Q: An arginine sits near the end of a helix in this target, a LuxR family transcriptional regulator from Nocardioides. What does a nanobody need to bind there?

The target: MSSNGVASLAPSLVNSPAGSPGFGEVQPPGVTVADTDLVLLSCLADGATLHEVARRLHISHRTASRRLSEICASLGVSRPIQAVAWAARRGLI

The starting nanobody: QVQLQESGGGLVQPGGSLRLSCAASGDRDNILYIGWYRQSPGKQRELVATITADDYKAHVYSVKGRFTISRENAKNAWYLQMNSLKPEDTGVYYCHASTLKGEQSWGQGTQVTVSS

This is the structural model for those sequences.
């Protein structure tokens, strides 16, 4: 149950659990960012709410929140704005 | 199942333009997103741009202002308009579709070469 290690063993951005349609499935070898991740981060950078992101991706708000948490964990940050800033600095968005 | 076929690649001079097309067939009405990816020699395949079913467009920073993803109104084709091309844009460009059922499809790729 307690899988809450503080170590930075976070997987890459593309290492999502299988789940919702069109979300989280592994990309072909050599792809590090999923289409849905680009939409999620770009929408947040544009000032959209997580509800608007979820509607656009045709997923539940809970699924969108989980994915954002996974992205934050994989980047070693705790707040969504930090993930958006990281993506912008690295030339993702 | 969705089948995708890219076209429109070729050899172009720096500063030139190309328009890539992605034609979809089969079960295309369930497409939620289309993404354009590229793979340069010796590098991993990288996302370039994506468009959702409700026409939200997102582009990676390196192509913003130069590339524009778009969709044909009838959902038969998607496009990547590439302007102000640079040698670093050279690579194989792939169209990728994700469907409502979670299925994913790739085209076979089209070569883009930007060289003097």
């Amino acid at each position: 149950m307690s899988s809450n290690g503080v170590a930075s063993l976070a997987p890459s951005l593309v290492n999502s659990p299988a789940g919702s349609p069109g979300f989280g499935e592994v990309q072909p070898p050599g792809v590090t960012v999923a289409d849905t991740d680009l939409v999620l981060l770009s929408c947040l950078a544009d000032g959209a709410t997580l509800h608007e992101v979820a509607r656009r991706l045709h997923i539940s708000h809970r699924t969108a929140s989980r994915r954002l948490s996974e992205i934050c964990a994989s980047l070693g940050v705790s707040r969504p704005i930090q993930a958006v800033a990281w993506a912008a600095r690295r030339g993702l968005i | 199942q969705v089948q995708l076929q890219e076209s429109g690649g070729g050899l172009v001079q720096p500063g030139g333009s190309l328009r890539l097309s992605c034609a979809a067939s089969g079960d295309r009405d369930n497409i939620l997103y289309i993404g354009w990816y590229r793979q340069s020699p010796g590098k991993q395949r990288e996302l370039v741009a994506t468009i959702t079913a409700d026409d939200y467009k997102a582009h990676v920073y390196s192509v913003k202002g130069r590339f524009t993803i778009s969709r044909e109104n009838a959902k038969n084709a998607w496009y990547l308009q590439m302007n102000s091309l640079k040698p670093e844009d050279t690579g194989v460009y792939y169209c990728h579709a994700s469907t409502l059922k979670g299925e994913q499809s790739w085209g076979q790729g089209t070569q883009v070469t930007v060289s003097s």

A: Every structure and binding effect here is a model's prediction, with no assay behind it. Numbering is sequential along each chain, not an antibody scheme. Each variant is compared with the parent, the best design so far.

Q: The starting binder has no reliable pose, so its contacts are unknown. Does I34→Q in CDR1 strengthen binding?

A: No, predicted binding gets weaker. There is still no settled pose to explain why.

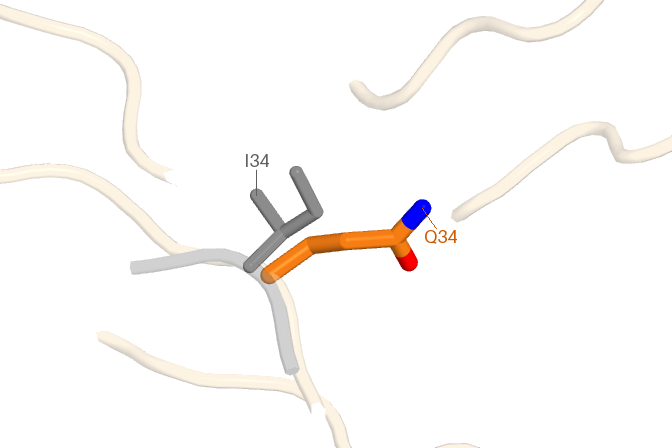
I34→Q, old side chain gray and new orange, with the old binder laid onto the new pose and no target residue (blue in close-ups) near enough to draw. Dashes in these pictures mark polar contacts in a single prediction; the text counts only contacts that most of the models share.

Q: What is your verdict on D54→G/L100→I/G102→E, across CDR2 and CDR3: help, hindrance or neither?

A: A predicted hindrance. The placement stays uncertain, and no single swap can be blamed.

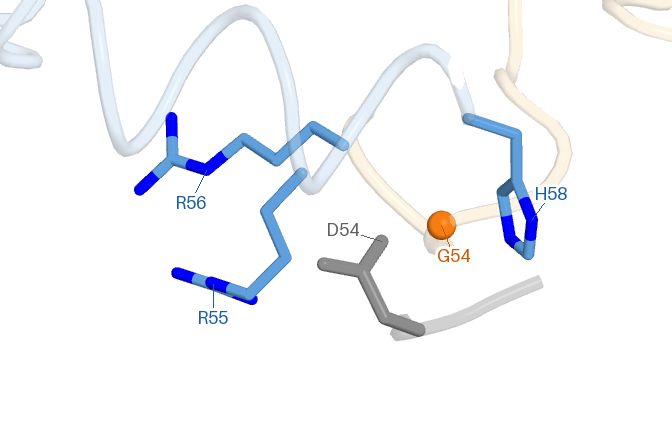
D54→G with target R55, R56 and H58.

Q: In what direction, if any, does L32→N in CDR1 move binding?

A: Upward, in the model, making this the parent. A clear pose appears, with N32 hydrogen-bonding to the target's L57 backbone and to H58, against which it also rests. An amide offers hydrogen bonds that leucine's side chain cannot, which probably helps locate the loop.

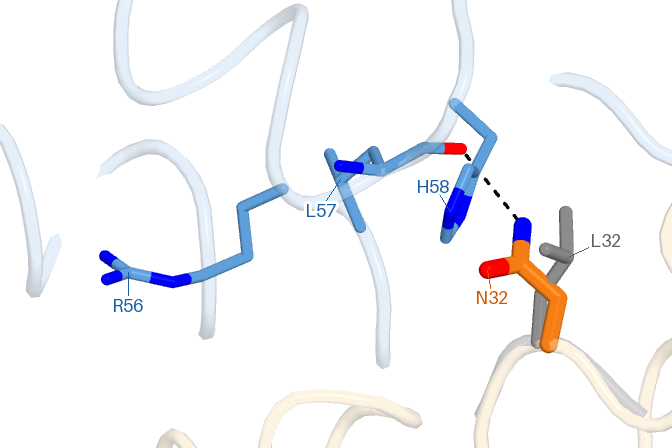
L32→N with target R56, L57 and H58, the old binder laid onto the new pose.

Q: CDR2's Y56 lies against target V39, S42, C43 and R56, hydrogen-bonding to D46 and the C43 backbone. Does Y56→W help or hurt?

A: It hurts badly in the prediction, and the pose becomes unreliable. Tryptophan lacks the hydroxyl and may be too bulky here.

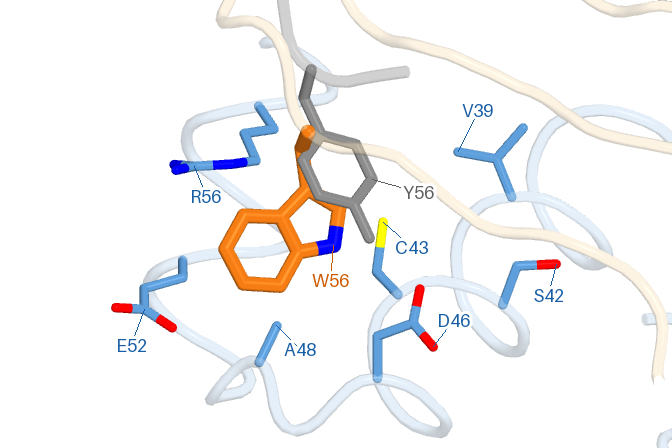
Y56→W with target V39, S42, C43, D46 and R56.

Q: CDR1's N30 makes no lasting target contact. Does N30→S strengthen binding?

A: No, predicted binding stays about the same, so the parent stands. The pose shifts, but serine finds no steady partner either.

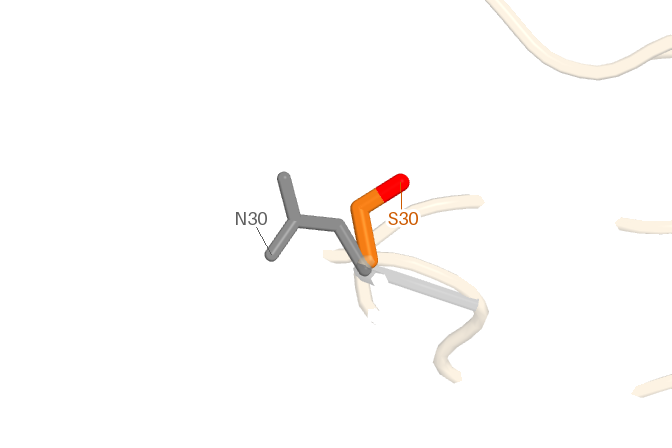
N30→S, the old binder laid onto the new pose, with no target residue near enough to draw.

Q: What is your verdict on Y56→K, replacing the binder's ring beside target V39, D46 and R56?

A: A large predicted hindrance, leaving no dependable pose. Lysine could in principle pair with D46, but charge seems a poor substitute for tyrosine's shape and hydroxyl.

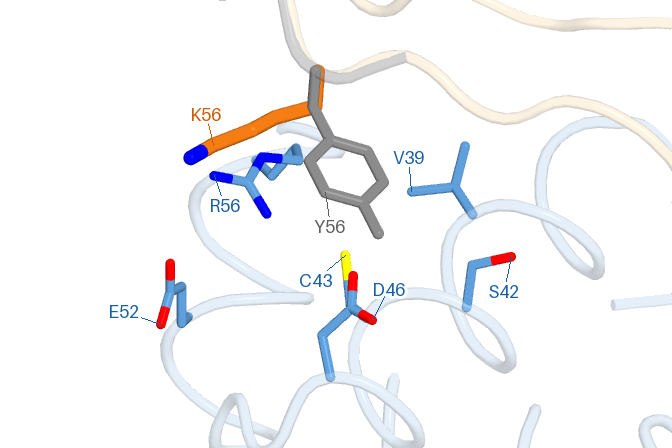
Y56→K laid onto the parent's pose, with target V39, S42, C43, D46 and R56.

Q: CDR3's G102 has no stable contact with the target. Which way does G102→E alone move binding?

A: Computed binding stays roughly put, and the swap is not kept. Although the pose moves, glutamate also stays unengaged.

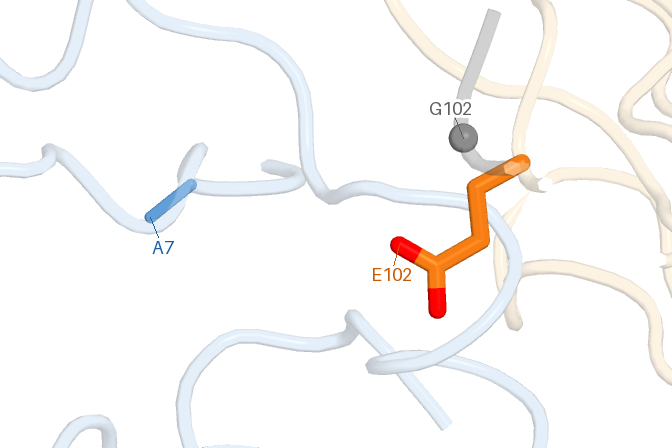
G102→E with target A7.

Q: The binder's D54 rests against target R56 and forms a salt bridge with it. Does D54→T help or hurt?

A: It hurts predicted binding, and the pose is no longer clear. Neutral threonine cannot make that salt bridge, the likely cause.

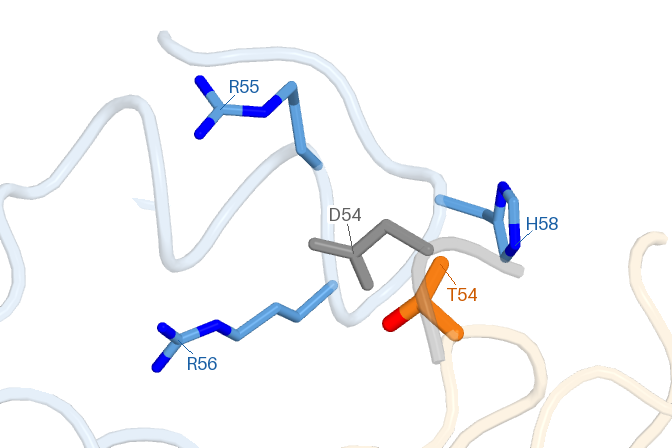
D54→T with target R55, R56 and H58.

Q: CDR1's Y33 sits against target D35 and T36, while CDR2's A53 and CDR3's Q104 lack steady contacts. Does Y33→V/A53→S/Q104→K strengthen binding?

A: Yes, predicted binding strengthens, and this becomes the parent. V33 keeps the same neighbours, S53 grazes target H58, and K104 stays unengaged. As the pose shifts, hydrogen bonds form from the binder's R45 backbone to target T32, and from its Y56 to target S42. The binder's Y61 loses its backbone bond with target L92 and its contact with I93. The smaller valine may let the binder settle differently, but no swap can take the credit alone.

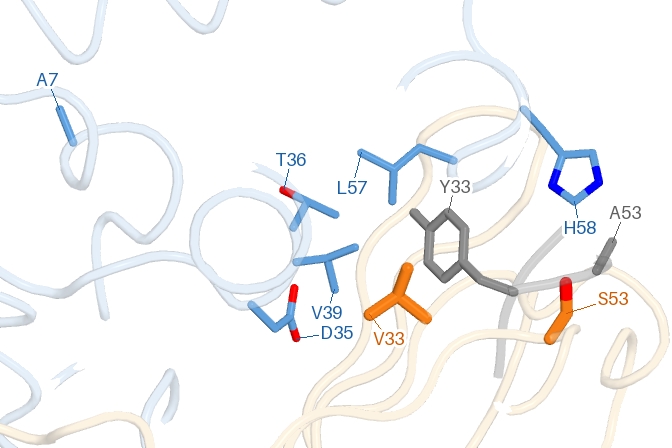
Y33→V/A53→S with target D35, T36, V39, L57 and H58.

Q: CDR1's G35 just brushes the target's D35. Is G35→R a help, a hindrance or neither?

A: A severe hindrance in the model, with no trustworthy pose. Despite the acid nearby, there is probably no room for arginine.

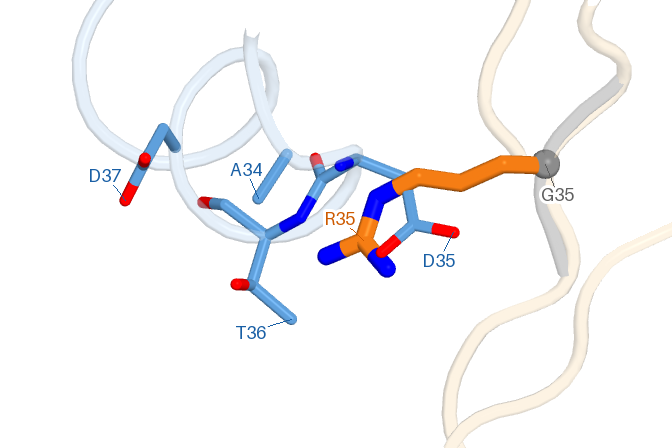
G35→R laid onto the parent's pose, with target A34, D35, T36 and D37.

Q: In what direction does D54→M, replacing the salt-bridge partner of target R56, move binding?

A: Sharply downward, by prediction. Methionine lies against target R56 and H58, but the salt bridge is gone. The pose shifts, and the hydrogen bonds to target T32 and S42 disappear. Nonpolar contact apparently cannot replace the charge pair.

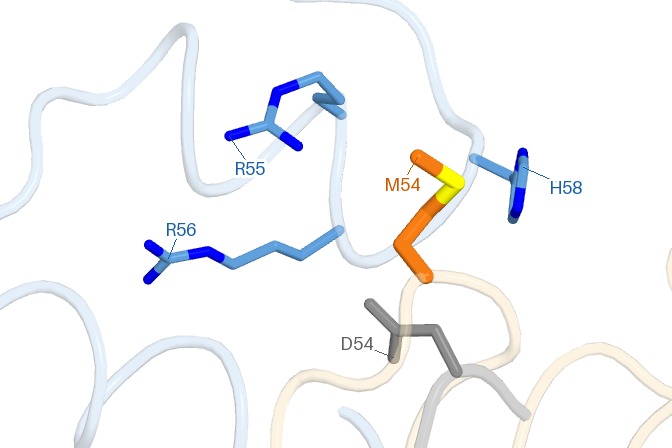
D54→M with target R55, R56 and H58.

Q: The binder's D54 pairs with target R56; in CDR3, S98 skims target D35 and T36, and L100 leans on target H58. Does D54→N/S98→M/L100→E help or hurt?

A: It hurts modelled binding greatly, leaving the placement uncertain. Losing the charge at 54 fits the earlier results, though either CDR3 swap may contribute.

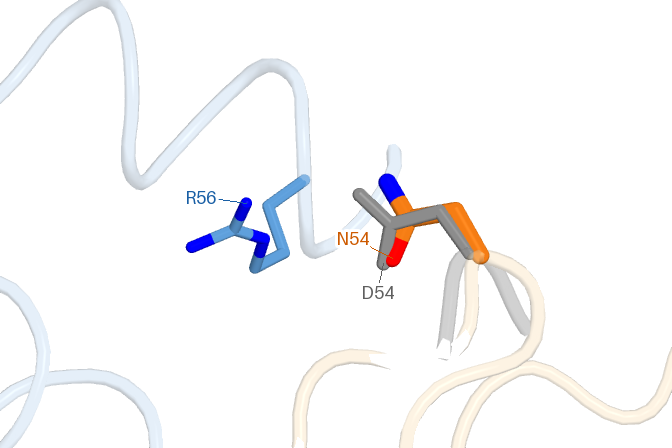
D54→N laid onto the parent's pose, with target R56.

Q: Does G35→Y, at the binder's glycine grazing target D35, strengthen binding?

A: No, predicted binding gets far weaker, with no clear pose. Both arginine and tyrosine fare badly here, suggesting that bulk is the problem.

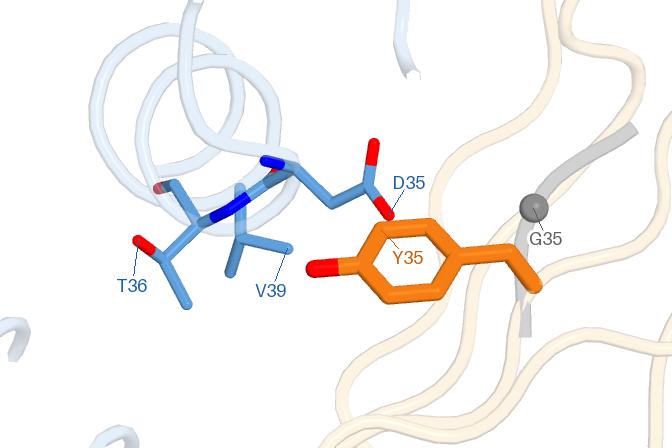
G35→Y with target D35, T36 and V39.

Q: The binder's N32 hydrogen-bonds to target H58 and the L57 backbone. What is your verdict on N32→H?

A: A predicted hindrance. Histidine keeps the backbone bond and touches H58, but no longer hydrogen-bonds to it. The compact amide probably fits this spot better than a ring.

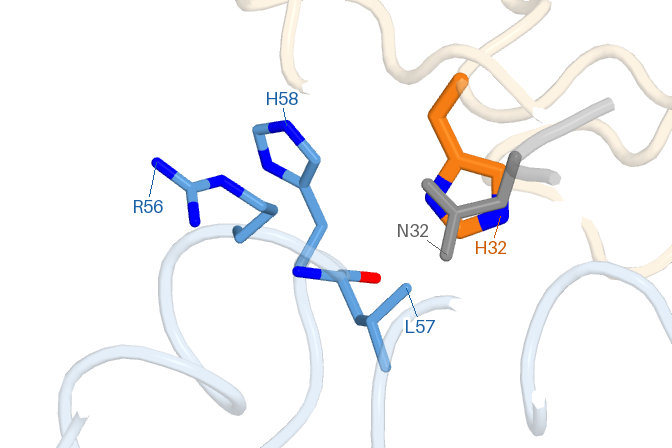
N32→H with target R56, L57 and H58.

Q: CDR2's T52 nestles against target V39 and R56. Which way does binding move with N32→H/T52→E/D54→Q, which also replaces the partners of target L57, H58 and R56?

A: Far downward in the prediction, without a reliable pose. N32→H is already unfavorable alone, and glutamine removes the charge at 54. An acid at 52 evidently does not compensate, though its own effect is unknown.

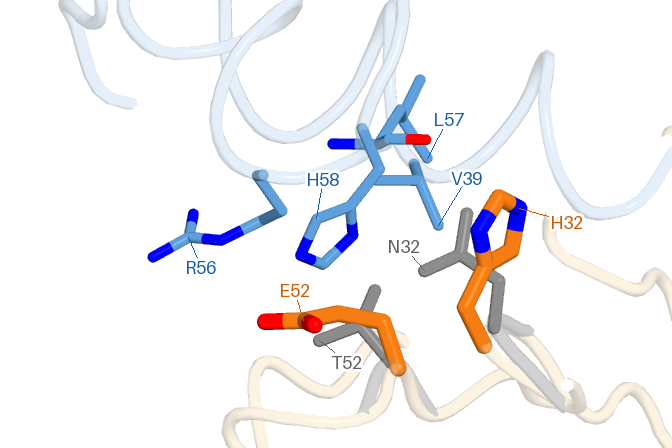
N32→H/T52→E laid onto the parent's pose, with target V39, R56, L57 and H58.

Q: CDR2's A58 touches target L38. Does A58→V help or hurt?

A: It helps predicted binding greatly, and this becomes the parent. Valine reaches both L38 and S42, a turn apart on the target helix, probably filling space that alanine leaves open. The pose shifts, costing the binder's R45 its bond to target T32, and its T50 the contact with L38.

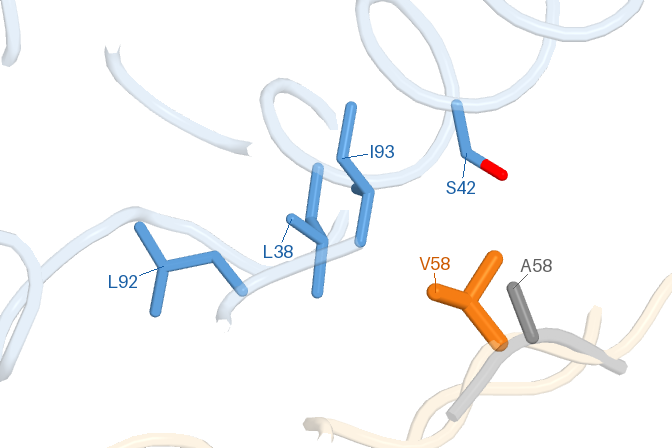
A58→V with target L38, S42, L92 and I93.

Q: The binder's N32 now bonds to the target's L57 backbone, and its T52 touches target V39 and R56. Its Y56 keeps its packing and hydrogen-bonds to target S42, D46 and the S42 and C43 backbones. Does N32→L/T52→I/Y56→F strengthen binding?

A: No, computed binding gets far weaker, and the pose becomes uncertain. Each swap removes a polar group, so lost hydrogen bonds at 32 and 56 are a plausible cause, but their shares cannot be separated.

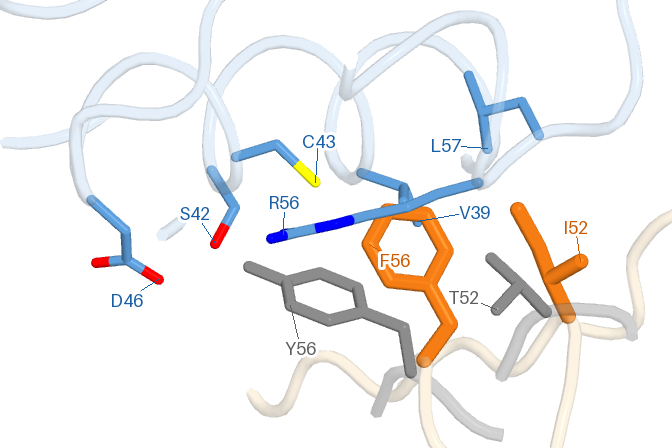
T52→I/Y56→F with target V39, S42, C43, D46, R56 and L57.

Q: Which design comes out best overall?

A: The one carrying L32→N/Y33→V/A53→S/A58→V/Q104→K. It is predicted to bind far better than the start, with a confidently modelled interface.

Its sequence: QVQLQESGGGLVQPGGSLRLSCAASGDRDNINVIGWYRQSPGKQRELVATITSDDYKVHVYSVKGRFTISRENAKNAWYLQMNSLKPEDTGVYYCHASTLKGEKSWGQGTQVTVSS

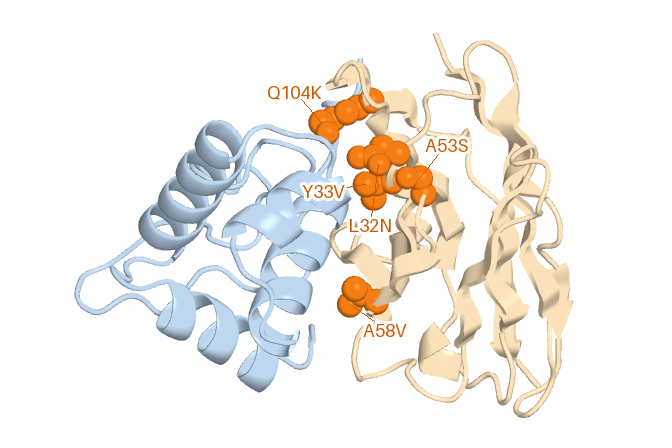
The whole final complex, target pale blue and binder pale orange, with side chains that differ from the start as orange spheres.

Q: What does this target want from a binder?

A: In CDR2, the predictions favor an aspartate at 54 to pair with target R56, and a tyrosine at 56 that packs against the helical surface while hydrogen-bonding to target S42, C43 and D46. At 58 they prefer valine to alanine, against target L38 and S42. In CDR1 they favor asparagine at 32, bonding to the target's L57 backbone, and glycine at 35.

Other modelled contacts are not tested singly. The binder's V33 meets target D35 and T36, its T52 meets V39 and R56, and its L100 meets H58. Its H96 and framework Y37 hydrogen-bond to target D35. Framework Q44, L47, V60 and Y61 reach target S16, L38, L92 and G91, respectively.

The predictions disfavor bulk at binder position 35, losing the acid at 54, tryptophan or lysine at 56, and leucine or histidine at 32.